Biochemist: The target is the N-terminal SAM-like domain of a phage integrase from Thomasclavelia cocleata, and the binder is an antibody Fv, each chain numbered sequentially.
Target sequence: MVFKNILNEVYYEYMEYEGKQVRGYNTIVYYENTMKNYIENSIGRMKIRFIKYKQLQDYFNELEKNKSHTTAVNAKKVIFATL
Starting VH and VL: VH: QVQLPESGPRLVKPSETLSLTCSVSGESIDSILYWWTWIRQHPGKGLEWIGNILSGVSPVYSPSLKTRLTISIDTSKNQFYLRLNSATAADTAVYYCARFPSPGLESPENPRRGPVWGQGTTVTVSS VL: DIVMTQSPLSLPVTPGEPASISCRSSQSLLHSNGDTYLDWYLQKPGQSPQLLIYLVSNRASGVPDRFSGSGSGTYFTLKISRVEAEDVGVYYCMQRTEFPWTFGQGTKVEIK
The structures and the binding effects discussed here are all computed; they are plausible, but nothing has been measured. What does VH Leu105→Val, in CDR-H3, do?

Structural biologist: It is predicted to strengthen binding, so Val105 is carried forward. The valine rests against target Tyr59, and its backbone hydrogen-bonds to target Asn66. The starting design has no reliably predicted placement on the target, so there are no earlier contacts to compare, and the reason for the gain stays open.

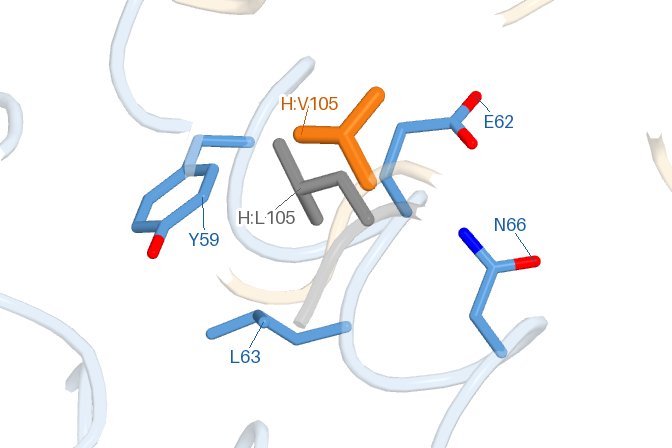
VH Leu105→Val with target Tyr59, Glu62, Leu63 and Asn66; the old side chain is gray, the new one orange and the target blue. Each close-up shows one of several predicted models, with close polar atoms joined by dashes; a bond that most other predictions lack is treated as absent in the text.

Biochemist: Next is VH Asp30→Asn in CDR-H1, which removes a negative charge but keeps the size similar. What happens?

Structural biologist: This change is predicted to weaken binding, and the incumbent keeps Asp30. The aspartate forms a salt bridge with target Lys52 and hydrogen-bonds to target Gln55 through both side chain and backbone. With asparagine only the backbone bond remains. The likely reason is charge: a neutral side chain cannot pair with a lysine in the same way.

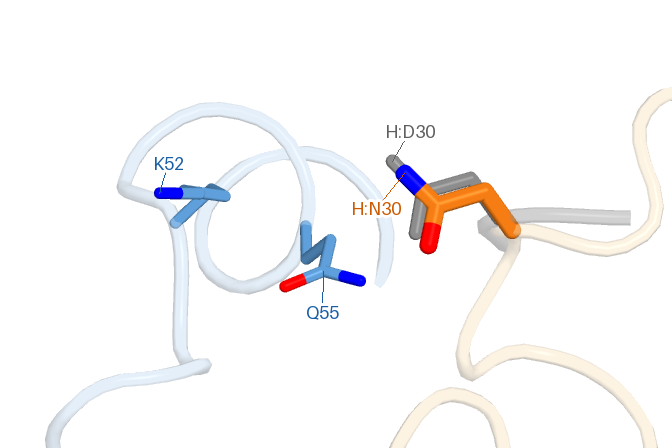
VH Asp30→Asn with target Lys52 and Gln55.

Biochemist: In CDR-H2, VH Ser58→Glu swaps a small polar side chain for a longer, acidic one. How does it fare?

Structural biologist: Binding is predicted to weaken, so Ser58 stays. The serine lies against target Arg45 and hydrogen-bonds to that residue's backbone; the glutamate has only slight contact there. An acid near an arginine sounds favorable, but no salt bridge appears. Perhaps the larger side chain is poorly accommodated. VH Trp35 also loses its hydrogen bond to the backbone of target Asn41.

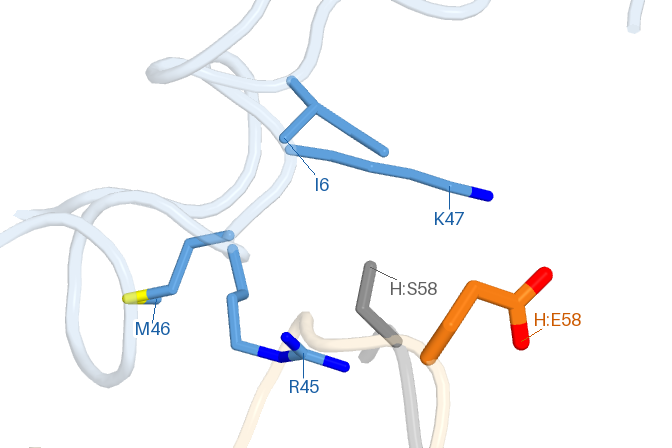
VH Ser58→Glu with target Ile6, Arg45, Met46 and Lys47.

Biochemist: Back in CDR-H3, what about VH Ser107→Arg, a much larger and positively charged replacement?

Structural biologist: It is predicted to weaken binding greatly, and the incumbent is unchanged. Ser107 sits against target Asn66 and hydrogen-bonds to it. With arginine, the model no longer places this residue reliably on the target. Size is a plausible cause, since a small side chain is being replaced by a long one.

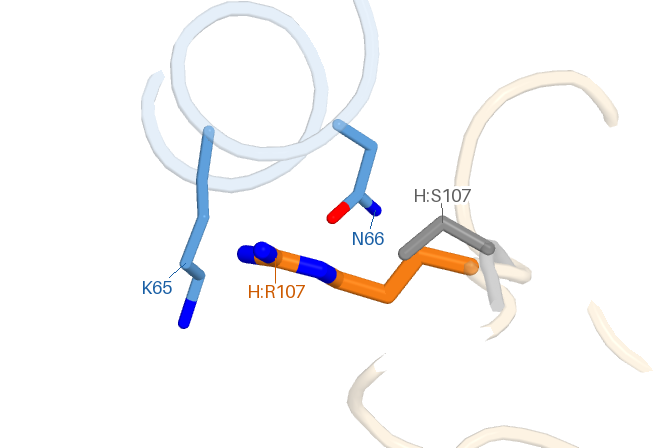
VH Ser107→Arg with target Lys65 and Asn66.

Biochemist: Suppose histidine goes in at two places in the same loop: VH Val105→His + Ser107→His.

Structural biologist: The pair is predicted to weaken binding greatly, so neither is kept. Val105's contact with target Tyr59 and Ser107's hydrogen bond to target Asn66 both lose their reliable placement. Histidine is bulkier than serine and more polar than valine, which may hurt at either position, but this round cannot separate them.

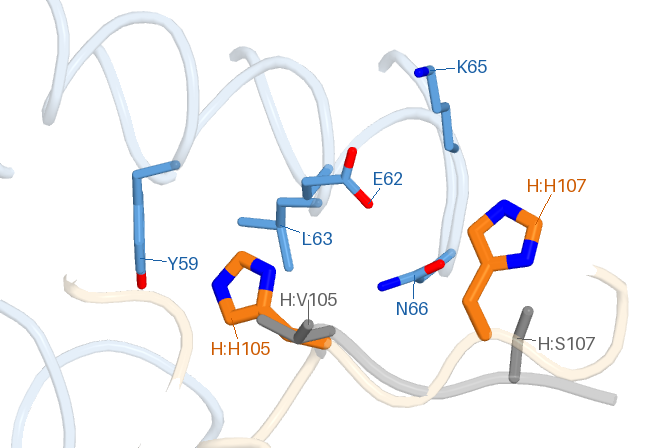
VH Val105→His and Ser107→His with target Tyr59, Glu62, Leu63, Lys65 and Asn66.

Biochemist: The next round trims a CDR-H2 side chain and reverses a charge in CDR-H3: VH Val57→Ala + Glu109→Lys.

Structural biologist: Together they are predicted to strengthen binding by a large margin, and both join the incumbent. Position 57 shifts from target Phe50 to target Arg45 and Met46. Lys109 gains slight contact with target Lys65 and Asn66, where Glu109 had no steady contact. A lysine near another lysine is not an obvious benefit, and Ser58 loses its hydrogen bond to the Arg45 backbone. The contacts do not explain so large a gain, nor show which change drives it.

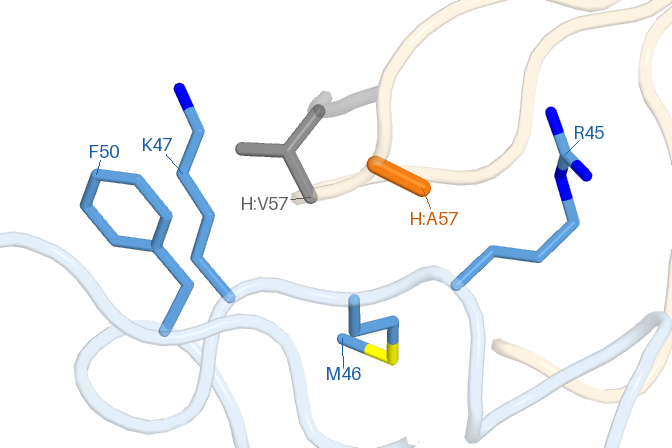
VH Val57→Ala with target Arg45, Met46, Lys47 and Phe50.

Biochemist: Does VH Val105→Ile, one carbon larger, alter anything?

Structural biologist: Binding is predicted to stay about the same, so Val105 remains. Isoleucine keeps both the contact with target Tyr59 and the backbone hydrogen bond to target Asn66. The two side chains are similarly nonpolar, which probably explains the near tie.

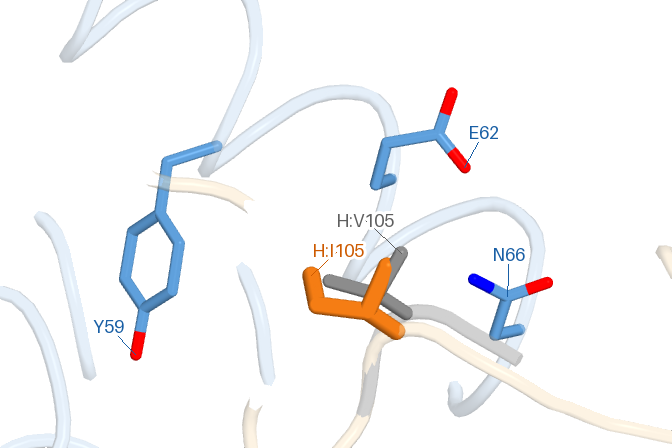
VH Val105→Ile with target Tyr59, Glu62 and Asn66.

Biochemist: Now a triple change across three loops: VH Leu54→Met in CDR-H2, VH Gly104→Phe in CDR-H3 and VL Ser32→His in CDR-L1.

Structural biologist: This set is predicted to weaken binding greatly, and the incumbent stands. Phe104 gains contact with target Ser42, Tyr59, Glu62 and Leu63 and keeps the backbone hydrogen bond to Asn66. Elsewhere, Met54 loses target Met46, and VL His32 loses the serine's hydrogen bond to target Asn37. VH Pro103 also leaves target Tyr38. One inference is that the bulky phenylalanine displaces its neighbors, but the three changes cannot be untangled.

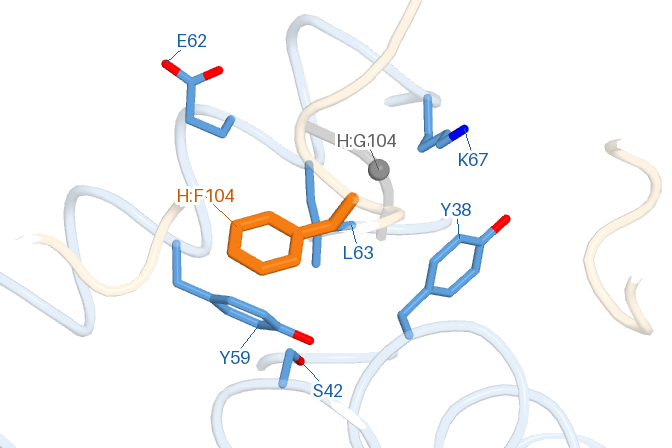
VH Gly104→Phe with target Tyr38, Ser42, Tyr59, Glu62, Leu63 and Lys67.

Biochemist: Then VH Ser55→Tyr alone, putting a large aromatic into CDR-H2?

Structural biologist: It leaves predicted binding about level, so Ser55 stays for now. Serine has only slight contact with target Met46, while tyrosine lies against both Met46 and Phe50. Against that, VH Asp30 loses its salt bridge with target Lys52 and its side-chain hydrogen bond to Gln55. The gain and the losses may offset each other.

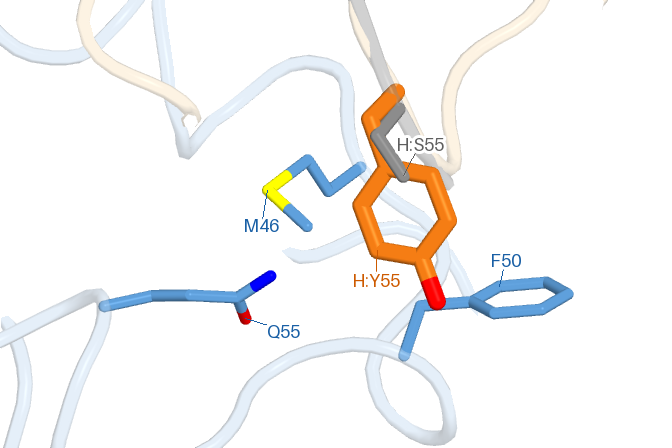
VH Ser55→Tyr with target Met46, Phe50 and Gln55.

Biochemist: Another triple: VH Ala57→Asp in CDR-H2, VH Arg113→Ile in CDR-H3 and VL Phe99→Ile in CDR-L3.

Structural biologist: Binding is predicted to weaken greatly, and none of the three is kept. Asp57 loses alanine's contacts with target Arg45 and Met46. Ile113 still touches target Glu62 but cannot form arginine's salt bridge with it. VL Ile99 loses a slight contact with target Asn41. The lost charge pairing is a reasonable suspect, though the share of each change is unknown.

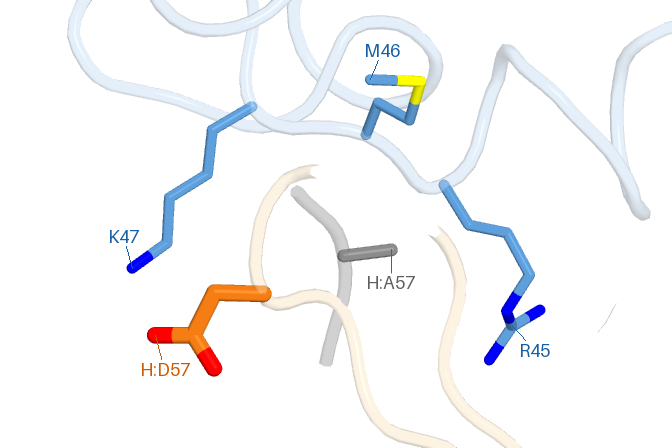
VH Ala57→Asp with target Arg45, Met46 and Lys47.

Biochemist: What if position 113 changes by itself, as VH Arg113→Phe?

Structural biologist: That is predicted to weaken binding, and Arg113 stays. Phenylalanine still rests against target Glu62, but an uncharged ring cannot replace the salt bridge. VH Arg112 picks up a salt bridge with Glu62, yet the prediction does not recover. VH Asn110 also loses contact with target Lys65.

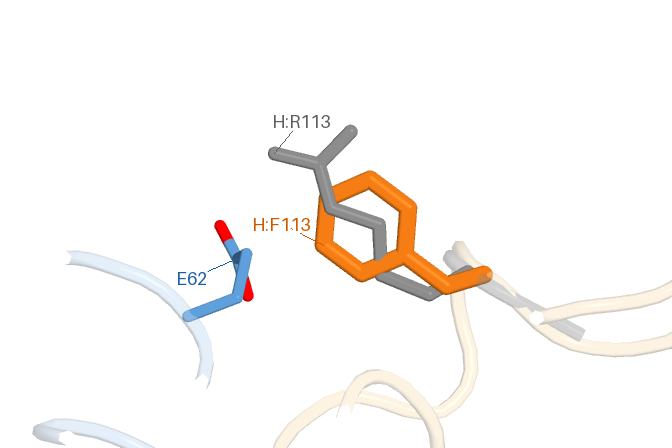
VH Arg113→Phe with target Glu62.

Biochemist: The next set is VH Leu33→Thr in CDR-H1, VH Ser107→Ile in CDR-H3 and VL Ser32→Val in CDR-L1.

Structural biologist: It is predicted to weaken binding greatly, leaving the incumbent as it was. Leu33 covers target Asp58, Tyr59 and Glu62; Ser107 bonds to Asn66; VL Ser32 bonds to Asn37. None of the replacements is reliably placed. Threonine offers less nonpolar surface than leucine, and neither isoleucine nor valine has a side chain able to hydrogen-bond. Any of these could contribute.

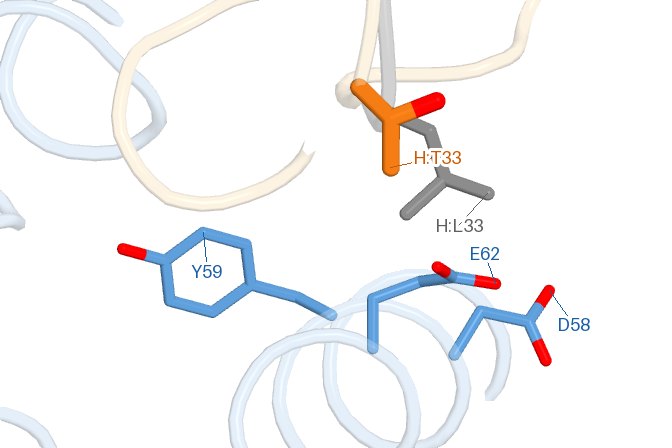
VH Leu33→Thr with target Asp58, Tyr59 and Glu62.

Biochemist: And VH Gly56→Asp + Val105→Phe + Lys109→Asp, spread over CDR-H2 and CDR-H3?

Structural biologist: This trio is also predicted to weaken binding greatly, so it is dropped. Phe105 reaches target Tyr59, Glu62 and Leu63, but the backbone hydrogen bond to Asn66 disappears. Asp56 loses a backbone-to-backbone hydrogen bond with target Lys47, and Asp109 loses lysine's slight contacts. Extra aromatic surface evidently does not offset the rest, but no single culprit can be named.

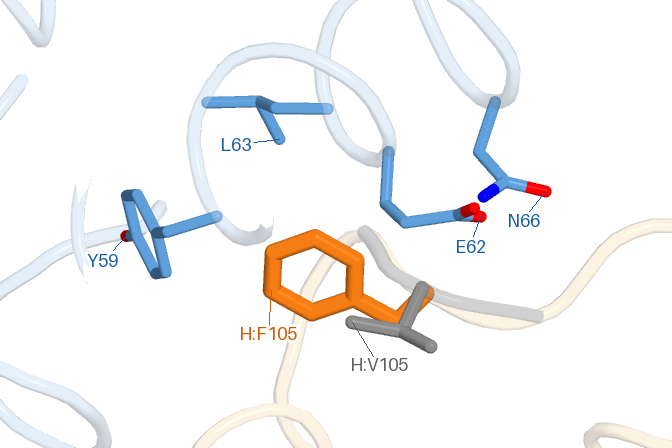
VH Val105→Phe with target Tyr59, Glu62, Leu63 and Asn66.

Biochemist: Three gentler swaps: VH Gly104→Ala in CDR-H3, VL Asp35→Asn in CDR-L1 and VL Phe99→Ile in CDR-L3.

Structural biologist: Together they are predicted to weaken binding, and the incumbent holds. Ala104 adds contact with target Tyr59 and Leu63 and keeps the backbone bond to Asn66. VL Asn35, however, loses aspartate's salt bridge with target Lys67, and VL Ile99 loses its slight contact with Asn41. The missing charge pair is a plausible cause, not an isolated one.

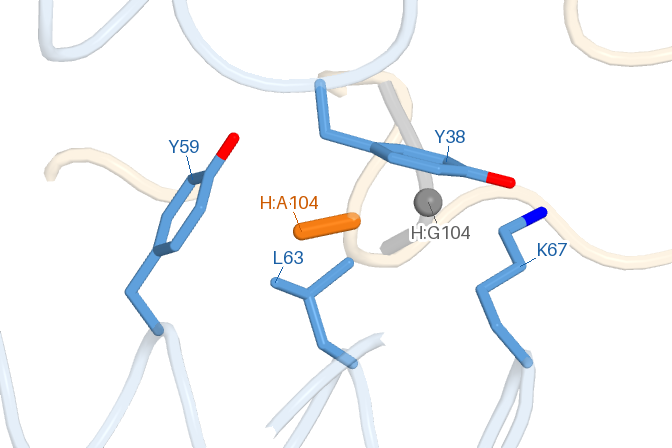
VH Gly104→Ala with target Tyr38, Tyr59, Leu63 and Lys67.

Biochemist: Try VH Gly104→Asn in CDR-H3 with VL Ser32→Lys in CDR-L1.

Structural biologist: The pair is predicted to weaken binding, so both are left out. Asn104 gains plenty, including hydrogen bonds to target Tyr59 and the Asn37 backbone. Yet VL Lys32 loses the hydrogen bond to Asn37 while lying against target Lys36, where like charges may be unfavorable. VH Ile32, Trp35 and Pro103 each lose a contact too.

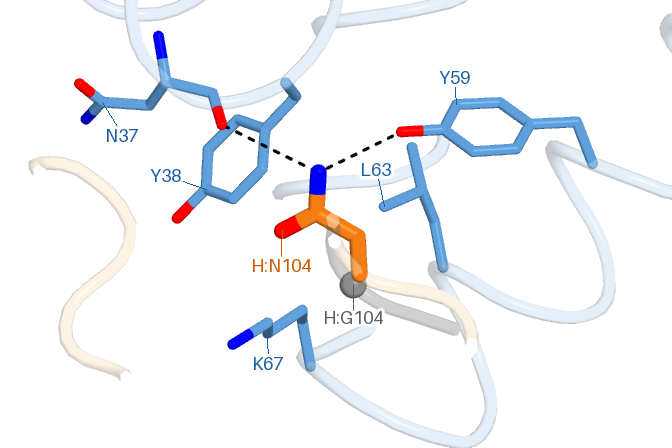
VH Gly104→Asn with target Asn37, Tyr38, Tyr59, Leu63 and Lys67.

Biochemist: Finally for CDR-H1, VH Ile32→Ser, combined with VH Ser55→Tyr in CDR-H2 and VL His31→Lys in CDR-L1.

Structural biologist: This combination is predicted to strengthen binding, and all three are adopted. Ser32 gives up target Met46 and Tyr59 but hydrogen-bonds to the Gln55 backbone. Tyr55 again covers Met46 and Phe50. VL Lys31 keeps contact with target Asn37 and adds a hydrogen bond to the Lys36 backbone. VH Asp30 now pairs with target Lys54 instead of Lys52. Tyr55 alone was neutral, so the gain needs a partner, though which one is unresolved.

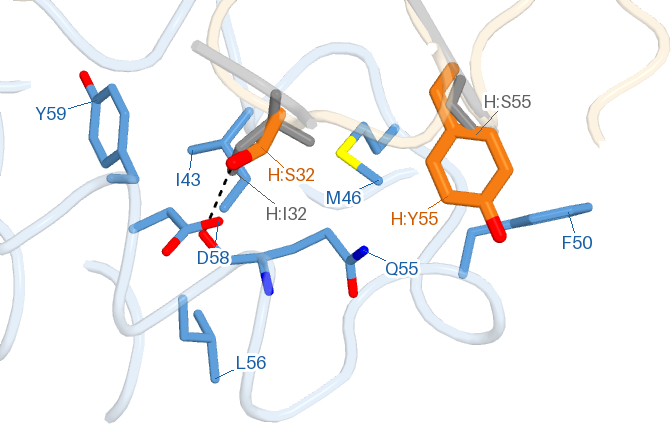
VH Ile32→Ser and Ser55→Tyr with target Ile43, Met46, Phe50, Gln55, Leu56, Asp58 and Tyr59.

Biochemist: Which design ends up best?

Structural biologist: The one from that round. It carries VH Ile32→Ser, Ser55→Tyr, Val57→Ala, Leu105→Val and Glu109→Lys, plus VL His31→Lys. It is predicted to bind far better than the start, and its placement on the target is now modelled with confidence.
Final VH and VL: VH: QVQLPESGPRLVKPSETLSLTCSVSGESIDSSLYWWTWIRQHPGKGLEWIGNILYGASPVYSPSLKTRLTISIDTSKNQFYLRLNSATAADTAVYYCARFPSPGVESPKNPRRGPVWGQGTTVTVSS VL: DIVMTQSPLSLPVTPGEPASISCRSSQSLLKSNGDTYLDWYLQKPGQSPQLLIYLVSNRASGVPDRFSGSGSGTYFTLKISRVEAEDVGVYYCMQRTEFPWTFGQGTKVEIK

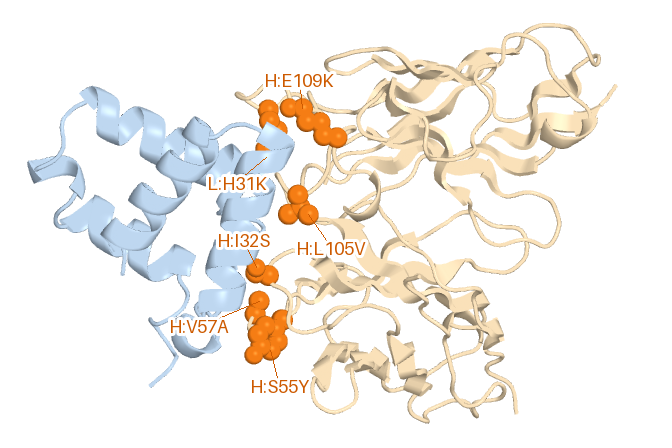
The whole final complex, with the target pale blue, the binder pale orange and the side chains that differ from the start shown as orange spheres.

Biochemist: So what does this target want from a binder?

Structural biologist: The predictions favor charge pairing first. An acid at VH 30 suits the target's Lys52 or Lys54, and an arginine at VH 113 suits Glu62; neutral replacements tested alone weaken both. VL Asp35 opposite Lys67 looks similar, but was only changed alongside others.

They also favor small side chains at certain points. VH 107 is best left as serine beside Asn66: arginine alone is heavily penalized, and the sets with histidine or isoleucine fare no better. Serine also beats glutamate at VH 58. Glycine at VH 104 and serine at VL 32 survive every challenge, though always in mixed sets.

Nonpolar surface helps where it fits. VH 105 accepts valine or isoleucine about equally, while leucine ranks lower. VH Leu33 covers Asp58, Tyr59 and Glu62, and Tyr55 covers Met46 and Phe50, although that tyrosine is neutral alone.

What to avoid is giving up a charge pair, or crowding Asn66 with a large side chain at VH 107. New contacts are no guarantee either: several changes gain them and are still predicted to weaken binding.